Editing a minibinder against a Mucilaginibacter MalT-like TPR protein

The starting design was an 82-residue minibinder with three helices, and it had no reliably predicted way of sitting on its target. That target was a MalT-like TPR region domain-containing protein from Mucilaginibacter sp. PPCGB 2223, possibly just one domain of it. Nothing was tested at the bench: all structures and effects on binding are computed predictions.

Target sequence: MFFALSADAQWWKKKTVVRLPLLESAKRLSFNFNKTQKTAVTIISDNVKFELSQFGYEIAEAAIMKSLYHTLRFHMYSESIDNFNILIGLYMGQQRYSEAKWYFLQINNLARQKGDDTNIIASLVGLGMVKSEIGDFAQAKDDLNAAVDFAAGRGRLNDVGEIRKKLAIVEHKRSLNIKSDIKYAELLPEDKKN

Starting design: MKKKLESSSSKENKEELRKFINKVIRMIDEFNEDEDNEEFKEAKQFLRDLMKLLDMTNNPDFIKEIEELAKELFEELKELAE

Structure prediction before any mutation:
């Protein structure tokens, strides 16, 4: 007899809906990163849209939430950032941009508390690009300009260049939507498919 | 330096888990040669999804969650091999 006849054979199909509680605040902590500057935009480019099965998305979300809860509770900063980025990638792959936006904001808040310049820049760029997908172009530009100002203030000139490329993409998308000129028209999901 | 060593250890764990998941996929293929069992097809797709997730992470904590899921499926398959 096969796998399907076991009373518990389908454990992998169980669903668990877990929502990450809001990070209120942690005391501000100083990080000493003695390493070569990384471009924040490169890290954002590595936030992959994954195409999984619907069941795969559901199980992955549950598993990553379990890991994220643990790493946040025990103050494992780098692991929490990795978990946030995976979760964002899952949401971006499903075109769930509101959820992705929420977790970019959580990264930004935590990175500011830790003084992690790389992830401050990366999360601002991520917020801007997600808001552009939603059609919030003015807010997208505000986030990207904030990322430019922050990166420039840190002397991260390569990041400034990459962020300005993202700004140009957002401006191009905005100009295409202005040609239609229905002011109550919001970003449609179809725009990001192409 | 420290991040480099942690990444190397995590990379080795990922490679071993990747090999294990591929072994379980091959095992399912042997059980379902005619491809007529939908549950085996779904289990195989789940393992492929786990492989994609494994490629996304260097977090040992999340890698452990992926490992536990893959091992639980493997144990179910072993019961069928009796």

Each candidate was made from the working design, meaning the best so far, and compared with it. Edits always name binder residues.

The first candidate combined E42R in helix 2 with L69F in helix 3, neither of which had contacts that could be assigned. The pair was expected to hurt binding and was dropped. The placement remained uncertain, leaving no structural explanation.

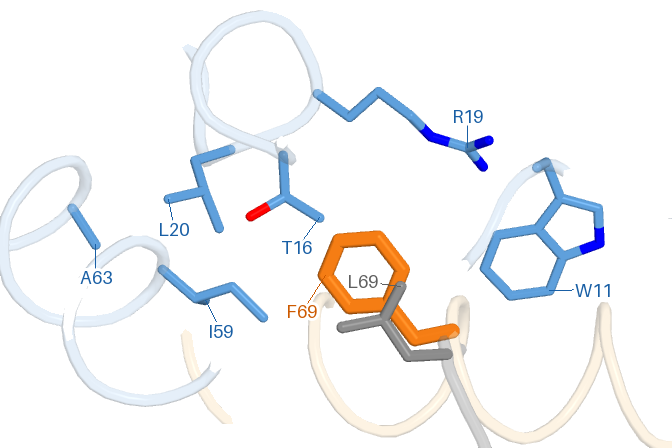
L69F near target W11, L20 and I59, with the old side chain in gray, the new one in orange and target residues in blue. Each close-up shows one of several predicted models, with close polar atoms joined by dashes; the text follows the consensus of the predictions, so the two can differ.

L53A in helix 2 came with L80R in helix 3, again with no known partners for the old residues. This too was expected to hurt and was set aside. Removing two leucines might have weakened the binder's own packing, but there was no dependable pose to consult.

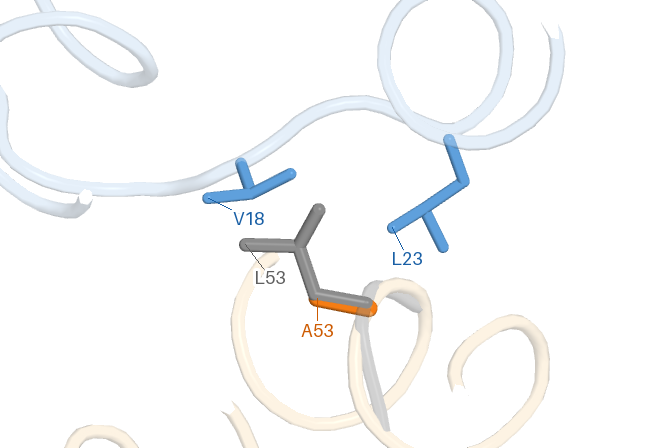
L53A near target V18 and L23, with the old binder laid onto the new pose.

L53W and E72Y put aromatic rings into helices 2 and 3, at sites whose contacts were unknown. The prediction was that they would hurt, so the starting design stayed. The binder still found no convincing position on the target.

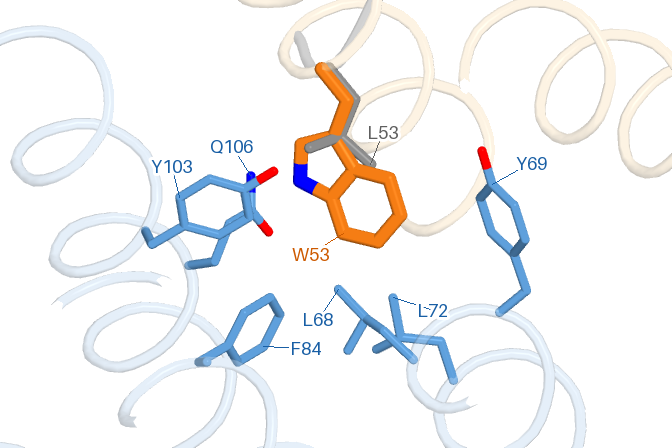
L53W near target Y69, F84 and Y103, with the old binder laid onto the new pose.

D61V and F62L changed neighbors at the start of helix 3, neither with an established partner. They were expected to help greatly, and this candidate became the working design. The binder now had a credible pose. V61 packed against target S67, H70, T71 and M76, while L62 lay against target A63, I64 and S67 and hydrogen-bonded to S67 through the backbone. Exchanging a charge and a bulky ring for aliphatic side chains probably let this end of the helix settle against the target helix, though the credit could not be divided between the edits.

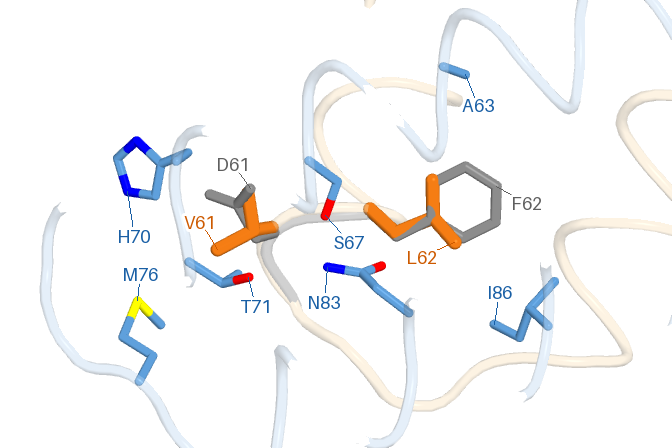
D61V and F62L with target A63, S67, H70, T71 and M76.

F46L replaced a helix 2 ring that rested on target W12, F55 and I59. It was expected to help by a wide margin and was carried forward. L46 kept W12 and I59 but no longer reached F55, and as the pose shifted, binder E42 stopped packing against target K13. The lost contacts do not explain a gain, but the smaller, still hydrophobic leucine may have let the helix seat more comfortably.

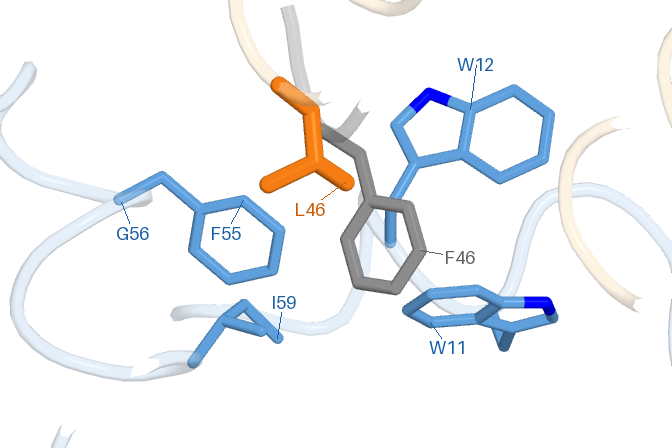
F46L among target W11, W12, F55, G56 and I59.

K52Y altered a helix 2 lysine that hydrogen-bonded to the backbone of target E51 and leaned on target L52. The edit was expected to hurt and was not kept. In a shifted pose, the tyrosine retained the L52 contact but lost the hydrogen bond. A flexible side chain ending in an amine probably suited this target loop better than a rigid ring.

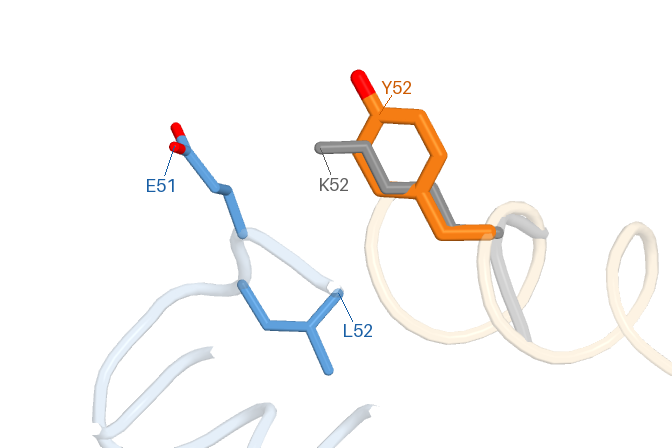
K52Y beside target E51 and L52.

E42W and E72M were tried together. Binder E42 had formed a salt bridge with target K13, and binder E72 had packed against target W11. Expected to hurt, the pair was discarded. The binder took up a different pose, with W42 on target K27 and S30 and M72 lacking a consistent partner. Losing both original contacts may have unsettled that end of the interface.

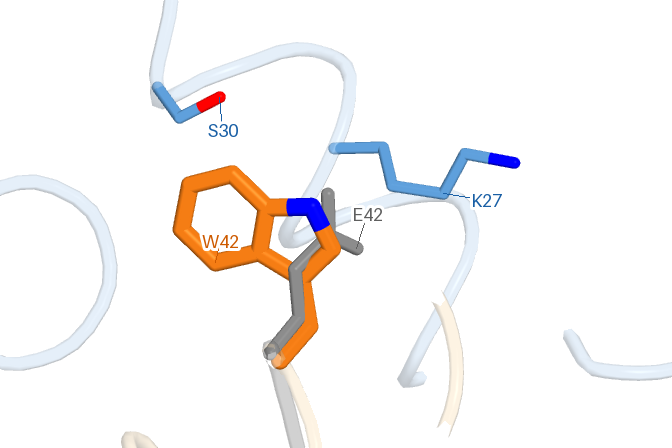
E42W with target K27 and S30, the old binder laid onto the new pose.

D49S shortened a helix 2 aspartate that packed against target L52 and G56 and hydrogen-bonded to both the backbone and side chain of target S53. This was expected to hurt badly, and D49 stayed. The serine kept only the L52 contact, and although the shifted pose brought binder M56 onto target I86, that did not compensate. The carboxylate probably anchored helix 2 at S53 in a way that a short hydroxyl could not.

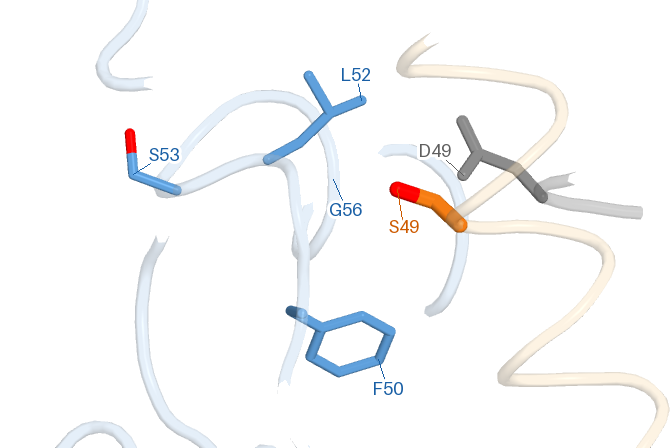
D49S with target F50, L52, S53 and G56.

D49G and L62E changed that same aspartate along with the leucine lying against target A63, I64 and S67. Together they were expected to hurt severely and were rejected. The complex could no longer be placed with confidence. Glycine has no side chain to bond with S53, and glutamate brings a charge to a largely nonpolar patch, so either or both could have been responsible.

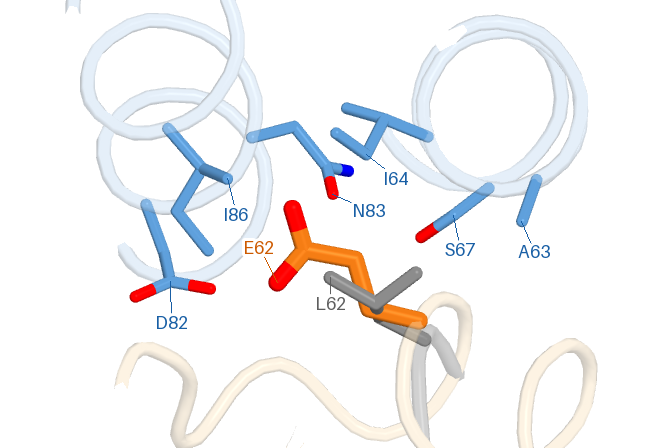
L62E near target A63, I64 and S67, with the variant laid onto the earlier design's pose.

L80M edited a residue near the end of helix 3 that made no lasting contact with the target. It was expected to make little difference, and the working design stood. M80 also stayed clear of the target, which likely explains the tolerance, although a shift in pose brought binder L69 onto target I59.

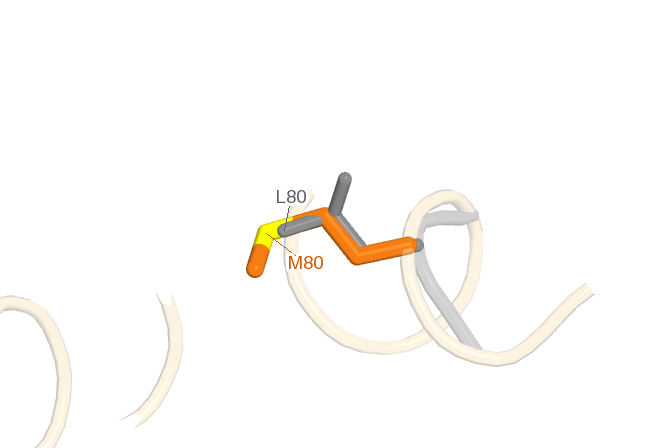
L80M, with the old binder laid onto the new pose and no target residue close enough to draw.

L69I swapped the helix 3 leucine touching target W11 for its isomer. Predicted binding hardly moved, so L69 remained. The pose shifted and I69 packed against target I59 instead, apparently an even trade of hydrophobic partners.

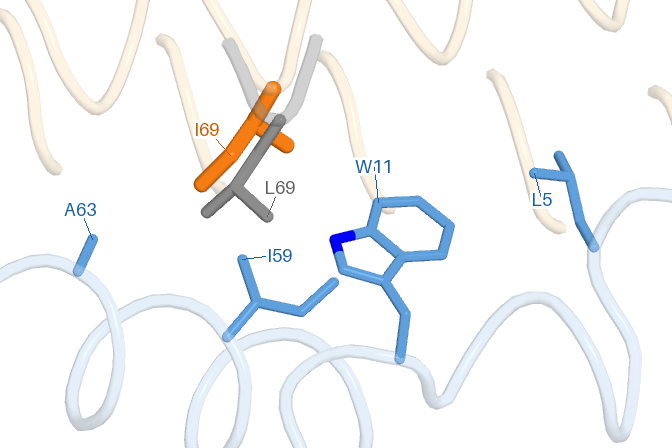
L69I with target L5, W11, I59 and A63.

M56A in helix 2 was paired with E65V in helix 3. The methionine had touched target F50, and the glutamate had packed against target K66 and formed a salt bridge with it. The pair was expected to help and entered the working design. After a shift in pose, A56 still touched F50, while V65 lay against target L23 and A63. Nonpolar packing may have been worth more here than the salt bridge, or the smaller alanine may have allowed a closer approach; neither edit was tried alone.

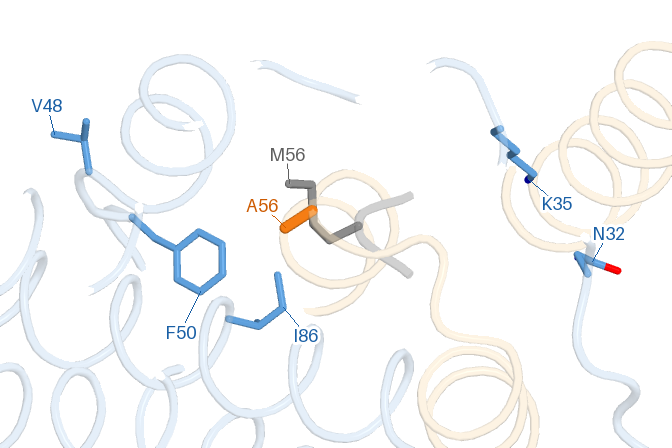
M56A with target V48, F50 and I86.

E42W was then tried by itself, at a stage when the glutamate only grazed target W12 and K13. It was expected to hurt and was left out. The tryptophan packed against target W12 and F55, and binder L46 reached F55 as well, but the pose moved. The added contacts do not explain the loss; perhaps the large ring nudged the binder out of a better overall fit.

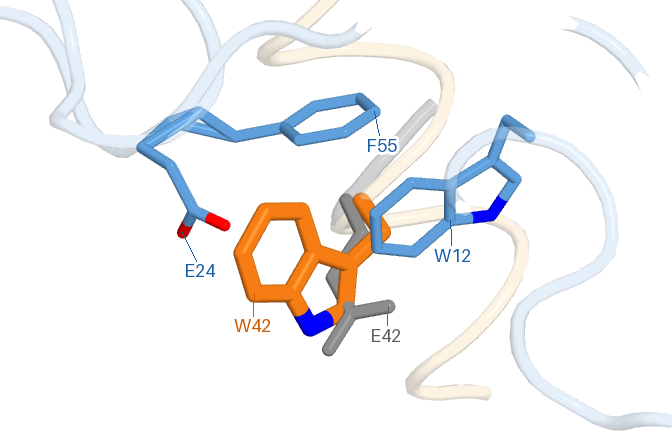
E42W with target W12, E24 and F55, the old binder laid onto the new pose.

K4S and E42Q changed a helix 1 lysine with no regular target partner and that same lightly engaged glutamate. No real change in binding was expected, and neither was adopted. S4 remained out of contact, and Q42 hydrogen-bonded to the backbone of target W12. Position 42 seemed to accept a polar residue of similar size without needing its charge.

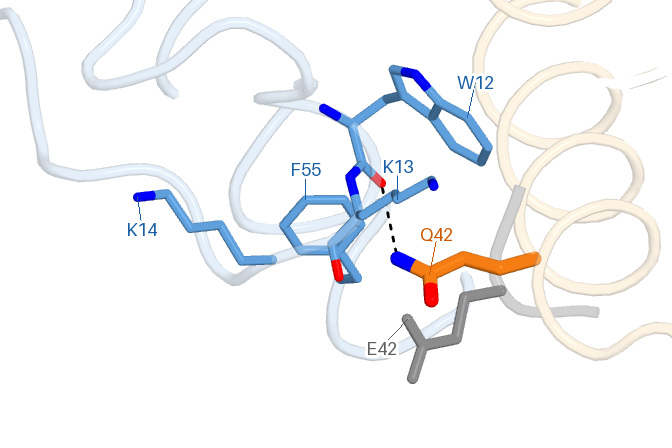
E42Q with target W12, K13, K14 and F55.

E76D shortened a helix 3 glutamate that hydrogen-bonded to the backbone of target Q10. The expected effect was neutral, so E76 was retained. The aspartate only brushed target Q10, W11 and W12, which suggested that this peripheral hydrogen bond contributed little.

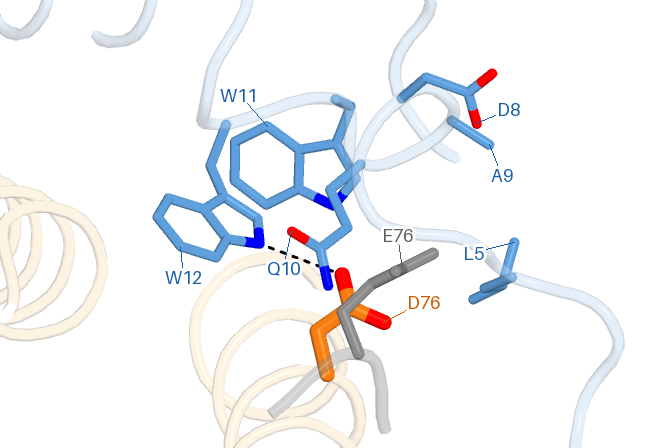
E76D with target A9, Q10, W11 and W12.

F40L in helix 2 and F74K in helix 3 replaced two rings that had no persistent target contact. They were expected neither to help nor to hurt, and were not taken up. The new residues also stayed off the interface, probably the reason they mattered little, although binder L53 lost its contact with target F50.

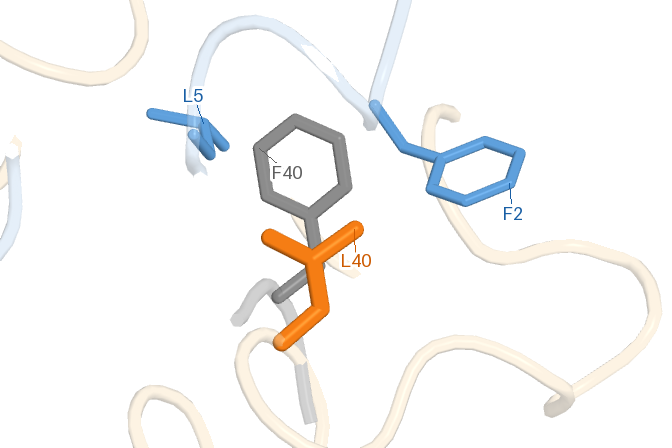
F40L near target F2 and L5.

K4S returned alongside M27L, both at helix 1 positions that did not engage the target. Binding was expected to stay much the same, and the working design was unchanged. Neither replacement found a partner, consistent with helix 1 lying outside the interface.

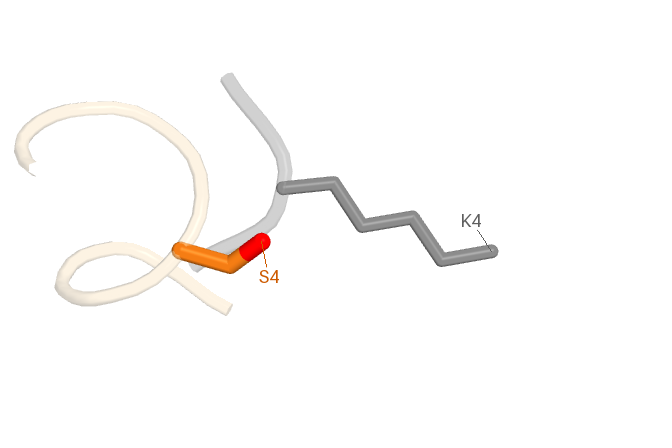
K4S, with the old binder laid onto the new pose and no target residue close enough to draw.

E39K and Q45Y both fell in helix 2, where E39 had packed against target K13 and formed a salt bridge with it, and Q45 had rested on target S53. The combination was expected to hurt and was dropped. The pose shifted, and neither new residue held on to the target. Placing a lysine opposite K13 may have turned attraction into repulsion, but the tyrosine could also have contributed.

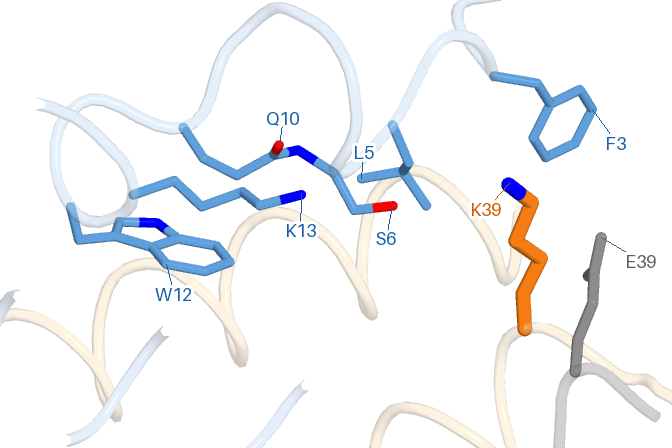
E39K near target Q10, W12 and K13.

The best design overall carried F46L, M56A, D61V, F62L and E65V. It had a confidently modelled interface and was expected to bind far better than the starting design.

Final design: MKKKLESSSSKENKEELRKFINKVIRMIDEFNEDEDNEEFKEAKQLLRDLMKLLDATNNPVLIKVIEELAKELFEELKELAE

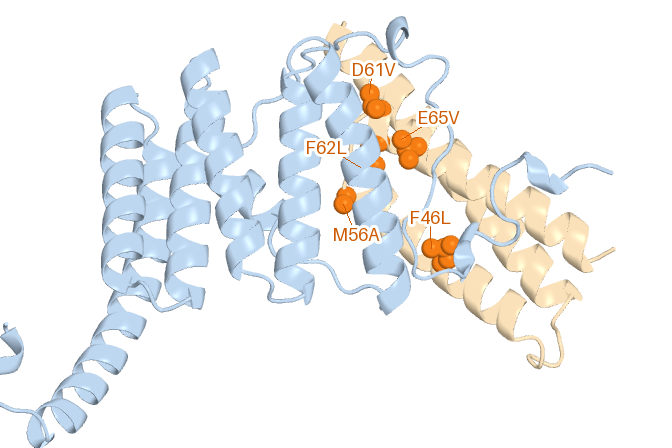
The final complex, with the target in pale blue, the binder in pale orange and side chains that differ from the start as orange spheres.

The predictions favored a binder that laid helices 2 and 3 against the target with modestly sized nonpolar side chains. In helix 3, that meant V61 against target L29, S67, H70, T71 and M76, L62 against target A63, I64 and S67, and V65 against target L23 and A63, with leucine or isoleucine tolerated at 69. In helix 2, it meant leucine rather than phenylalanine at 46, against target I59, with L53 and A56 meeting target F50.

Among polar residues, the predictions most strongly favored D49, hydrogen-bonded to target S53. They also supported K52 at the backbone of target E51 and, less certainly, E39 opposite target K13. The binder's loop residues T57 and N59 added hydrogen bonds to target D82, S67 and N83, but were never varied. The changes to avoid were a smaller residue at 49, tryptophan at 42, tyrosine at 52 and, on evidence from paired edits only, a negative charge at 62 or a positive one at 39.